# Nanobody substitutions against a chagasin domain protein

The target was a proteinase inhibitor I42 chagasin domain-containing protein from Actinomycetes, possibly a single domain of it.

Target sequence: MKTATRLTASLALGMALAATTAAVPGDATAAPHPHQIRAARSVTLTNADDGRTVTVARGDTVTVKLTGIRDQGVRWAWSEPAATAPGVLRRSRGGTSPDGGASAVFRAVGRGTSDVTAYRRCVAAPGHVCPRIVIRWRAAVVVK

Starting nanobody (VHH, 112 residues): EVQLVESGGGLVQAGGSLRLSCVASGIAVGLLYLAWYRQPPGNERDWVATIAGDRTDYADSVKGRFTVSRDNAKNTLYLQMNSLEPEDTATYYCWDLKRFIWGQGTLVTVSS

Here is the predicted structure of the unmutated complex.
């Protein structure tokens, strides 16, 4: 049996057709800005990024988060990260933690290159002896 | 992977000398921030000396008696210990200050 392929008399009139025209060009012609400004991005650098070079655009944010270190009854504490060229990277936030961590947030404000540097040193409780060496952390940030 | 292996420990009389070696592998020794530590029997590890680049530094208790150096061709850090005293008796460790990697240690015993 097979017969009754009913029709769509209700055609509903494909009136729906009119709707199809709506699907059209709006998008193609609505290219709103061939030069839409790129959304600001954030880059995070940590202890492992020592010696790294990164490239960002003006308006981007560079966050540096350095974890303090405890070992052998002493603590290794970071200085607050600083930019060497404030005209290229401007620090907007920064500080250190009692556990020896340090962080800072920089905004890329001008074309060029700036380093971000921080230094850790050993801090010992009375009765313990620390090496007096200072360990540098450094990353280079290129702003286009 | 960076590895550190110490050697050269042994028994020596007070006033004597020893040279300890720390052989590095996995990276050139000239790129390392290295330290000597020692652990006397029953005590915690104490810092002895540091070498980083061309800079050296020593704990006050060993200044003038101990010298740290390196030989890049042999990829080795040395600790020359002179005028040894019984209080220098300890297990001596080589340590990477940036990566926190320890060697297994070499025992030095100074008899009176």

The site on the target combined strand residues, including I69, W76, R120 and I135, with loops, one of which carried H128 through I133. Numbering ran sequentially along each chain rather than by an antibody scheme. All structures, and each substitution's effect on binding, were computed rather than measured.

Each round made one substitution in the template, meaning the best design up to that point.

## Round 1: F100V

Predicted binding deteriorated after F100V. In the binder's CDR3, F100 had rested against target I69 and R120. The valine variant could not be placed reliably, so its contacts were unknown, but a short, branched side chain plausibly could not cover the same surface as the ring. F100 stayed.

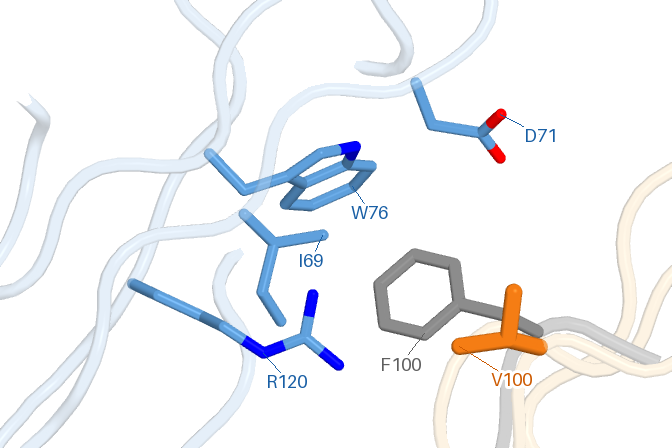
F100V overlaid on the template's pose near target I69, D71, W76 and R120, with the old side chain gray, the new one orange and target residues blue. In every panel, a dashed line is a polar contact in that particular model; only those that persist from model to model count as bonds in the text.

## Round 2: D57Y

The D57Y variant's computed affinity sank below the template's. D57, in CDR2, had formed a salt bridge with target R132. No dependable pose emerged for the variant, although losing the negative charge offered a likely explanation. Aspartate was kept.

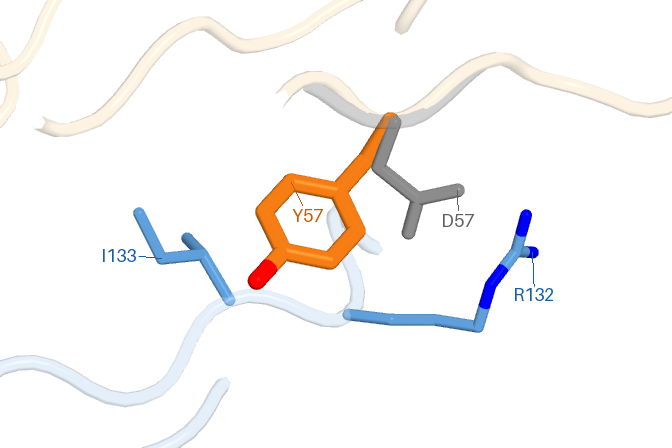
D57Y overlaid on the template's pose beside target R132 and I133.

## Round 3: A52Y

For A52Y, predicted affinity was similar to the template's. Alanine and tyrosine at this CDR2 position both lay against target I133. The much larger ring was accommodated but found no additional partner, and it was not adopted.

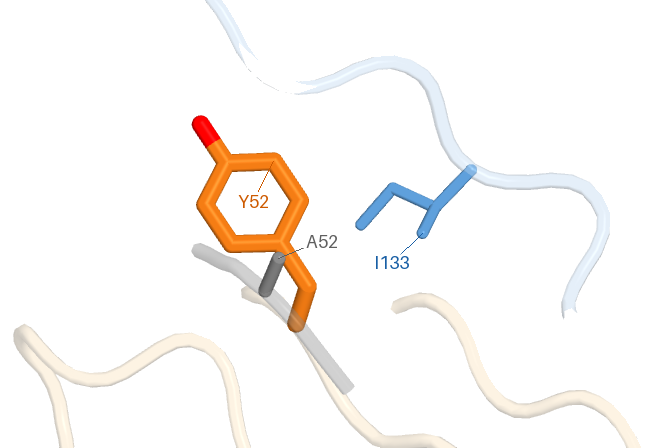
A52Y beside target I133.

## Round 4: D57W

Against D57W, the template was expected to remain the better binder, and it was retained. Tryptophan could not reproduce the salt bridge to target R132, and the variant's placement was uncertain. Together with D57Y, this suggested that aromatic bulk was a poor replacement for charge here.

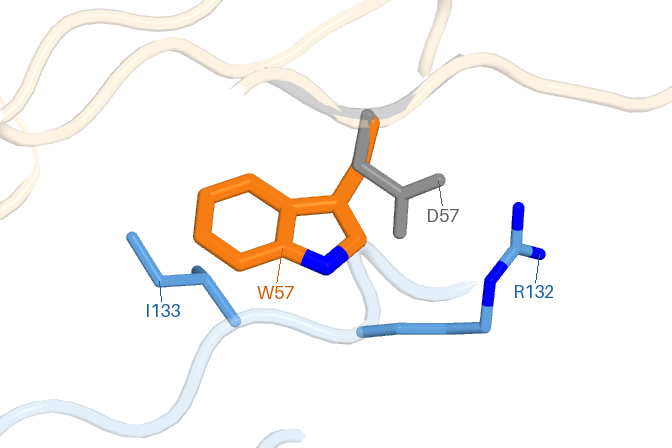
D57W overlaid on the template's pose near target R132 and I133.

## Round 5: L97I

Modeled binding held steady with L97I. In CDR3, L97 had touched target W76 and made a backbone hydrogen bond to target R120. Isoleucine preserved both and also reached target I133 and I135. Elsewhere, binder F100 gained contact with W76, while binder A52 lost I133. The redistributed contacts brought no evident advantage, so leucine stayed.

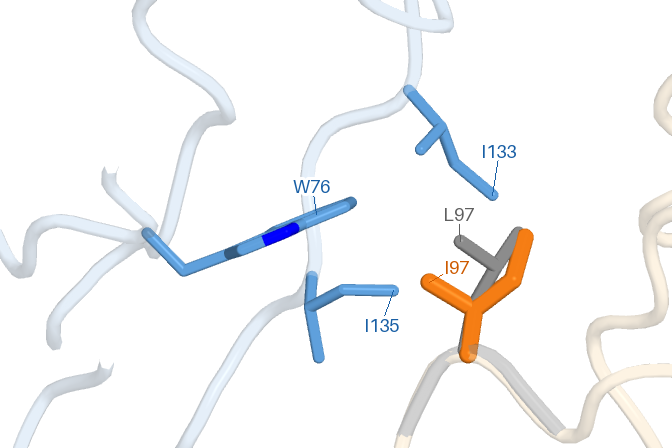
L97I near target W76, I133 and I135, with the template overlaid on the variant's pose.

## Round 6: G30D

The modeled complex suggested that G30D left binding about the same. Neither residue at this CDR1 position engaged the target consistently, which probably explained why the added charge mattered little. Binder E44 picked up a contact with target Q72, but the template was unchanged.

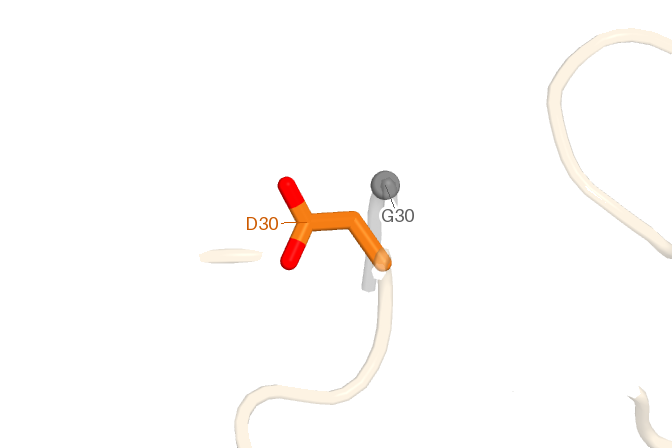
G30D, with no target residue near enough to be drawn.

## Round 7: Y58W

Predicted binding remained comparable after Y58W. Both residues at this CDR2 position made a backbone hydrogen bond to target R132, an interaction that need not depend on the type of ring. Binder K63 no longer sat near the similarly charged R132, with no apparent benefit. Y58 was kept.

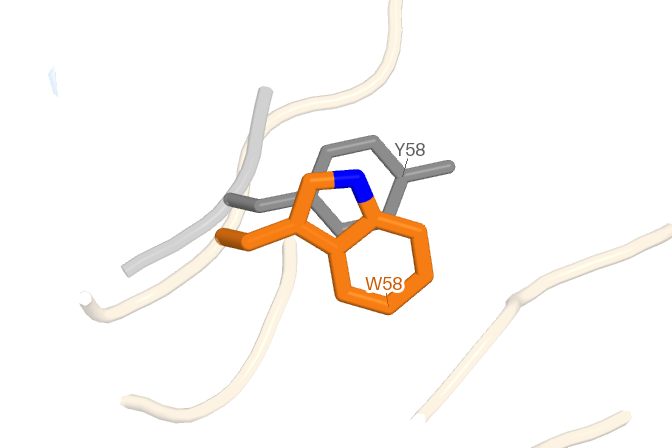
Y58W, with no target residue within drawing distance.

## Round 8: T50R

The T50R variant's expected affinity fell below the template's. T50, in CDR2, had packed against target I133, whereas the variant gave no trustworthy pose. Arginine may have been too long for the space, or repelled by target R132. Threonine stayed.

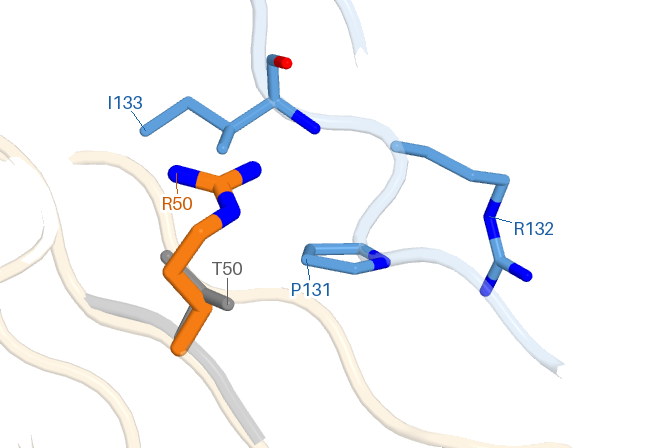
T50R overlaid on the template's pose near target P131, R132 and I133.

## Round 9: A52E

For A52E, predicted affinity was higher than the template's. Glutamate touched target I133, just as alanine and tyrosine had, and formed no salt bridge of its own, so the local contact did not explain the gain.

Changes elsewhere may have contributed: binder E44 met target Q72, binder R45 formed a salt bridge with target D71, and binder L97 reached I133. The A52E variant became the template.

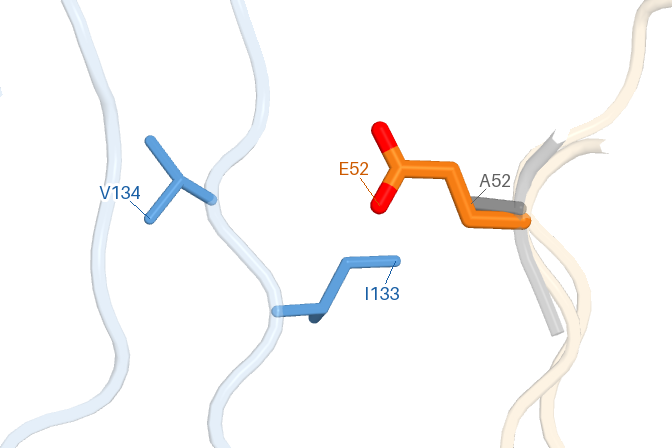
A52E beside target I133 and V134.

## Round 10: L97Y

Against L97Y, the template was predicted to be by far the better binder. Leucine had fitted against target W76 and I133 while holding the backbone hydrogen bond to R120. The variant had no reliable placement, perhaps because a long, rigid ring with a polar tip could not fit this hydrophobic patch. L97 was retained.

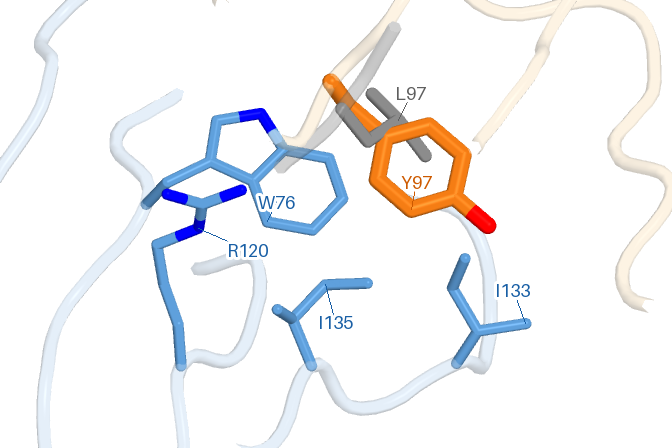
L97Y among target W76, R120, I133 and I135.

## Round 11: L97I

Modeled binding deteriorated with L97I on the template carrying E52. Isoleucine kept leucine's contacts and added target I135, and binder W95 gained contact with target W76. However, the salt bridge between binder R45 and target D71 disappeared.

That bridge had not been there to lose in round 5, which might explain why the same substitution had been neutral then. Leucine again stayed.

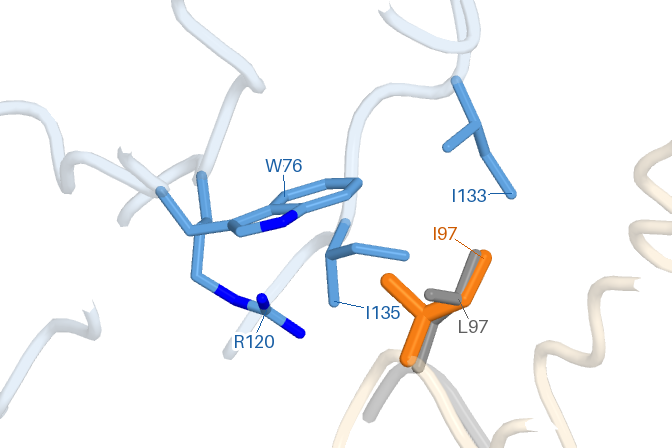
L97I among target W76, R120, I133 and I135.

## Round 12: D57E

The modeled complex suggested that D57E tightened binding. Glutamate preserved the salt bridge to target R132, added a hydrogen bond to that residue's backbone, and packed against both P131 and R132. Binder K98 also gained a hydrogen bond to the backbone of target R136.

One extra methylene apparently let the same charge engage the loop more fully. The template now carried A52E+D57E.

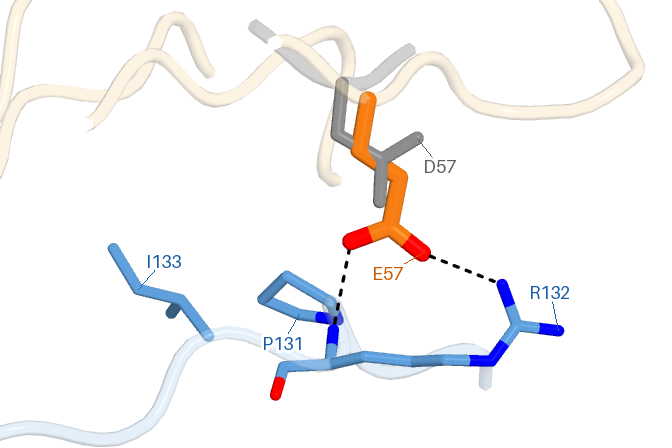
D57E beside target P131, R132 and I133.

## Round 13: E57T

Predicted binding deteriorated sharply after E57T. Glutamate's salt bridge, hydrogen bond and packing at target P131 and R132 all vanished, and threonine made no lasting contact in their place. Short and uncharged, it seemed to lack both properties this position rewarded. E57 was kept.

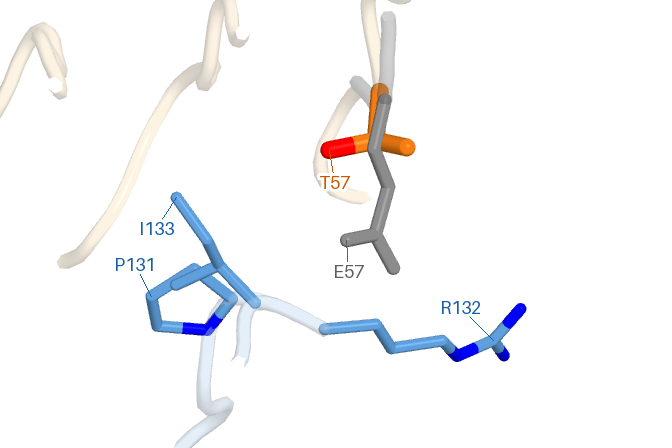
E57T beside target P131, R132 and I133.

## Round 14: Y33V

The Y33V variant's computed affinity rose far above the template's. In CDR1, Y33 had lain against target I133 and I135, which valine only grazed, and the binder shifted its pose. In its framework, Y37 now packed against target V74 and hydrogen-bonded to W76, while Q39 hydrogen-bonded to target Q72. Losses included binder R45's salt bridge to D71 and binder K98's packing against D50.

The tyrosine ring may have propped the binder in a less favorable orientation, so that trimming it let the framework settle onto the target. Y33V was carried forward.

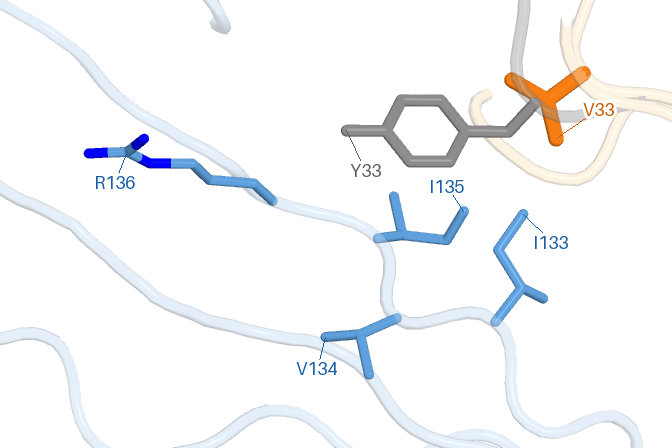
Y33V near target I133, V134, I135 and R136.

## Round 15: E57D

For E57D, predicted affinity was far lower than the template's. Aspartate retained the salt bridge to target R132 but lost the hydrogen bond to its backbone and the packing against P131 and R132. Farther away, binder Y37 lost target V74 and W76, and binder E44 lost target G73.

Charge alone appeared insufficient, and glutamate's reach may have supported the wider pose. E57 stayed.

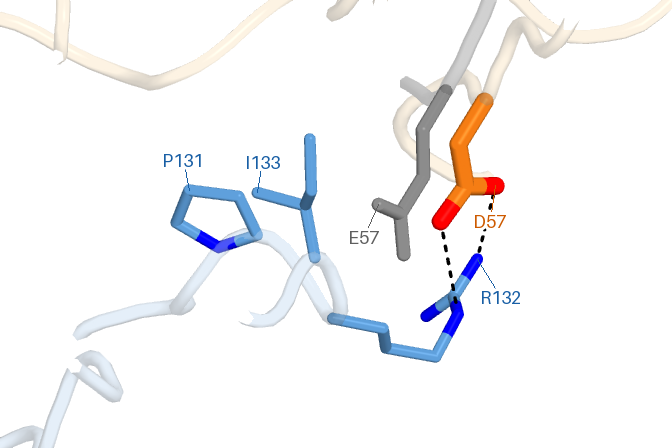
E57D beside target P131, R132 and I133.

## The resulting design: Y33V+A52E+D57E

The best design overall carried Y33V+A52E+D57E. It was predicted to bind far better than the starting nanobody, and its interface was modeled with confidence.

Final sequence: EVQLVESGGGLVQAGGSLRLSCVASGIAVGLLVLAWYRQPPGNERDWVATIEGDRTEYADSVKGRFTVSRDNAKNTLYLQMNSLEPEDTATYYCWDLKRFIWGQGTLVTVSS

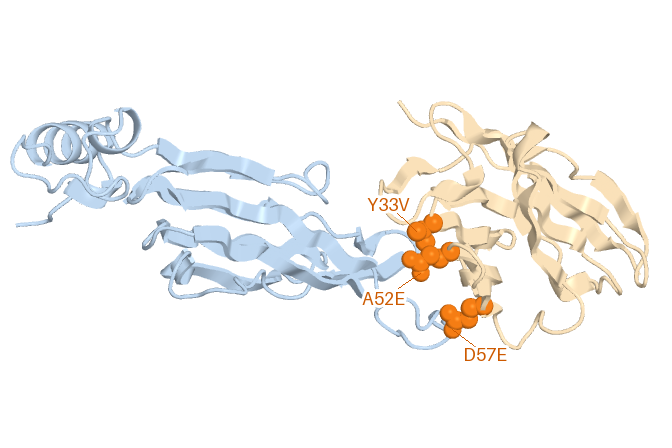
The final complex, with the target pale blue, the binder pale orange and the Y33V+A52E+D57E side chains as orange spheres.

## What the predictions favored

At the target's P131–I133 loop, the predictions favored glutamate at binder position 57, which offered R132 both charge and reach. Against I133, they preferred threonine to arginine at position 50 and, for less clear reasons, glutamate at 52.

On the target's strands, they favored hydrophobic CDR3 side chains of a particular shape: leucine at 97 against W76, and phenylalanine at 100 against I69 and R120. A small valine at 33 was preferred to tyrosine, apparently letting binder Y37 and Q39 engage.

Other binder residues contributed contacts but were never varied. W47 covered target V129–P131, W95 and W102 met V74, K98 paired with D50, and E44 through D46 made polar contacts around Q72 and H128.

The predictions argued against shorter or uncharged residues at 57, arginine at 50, valine at 100, tyrosine at 97 and, once E52 was present, isoleucine at 97.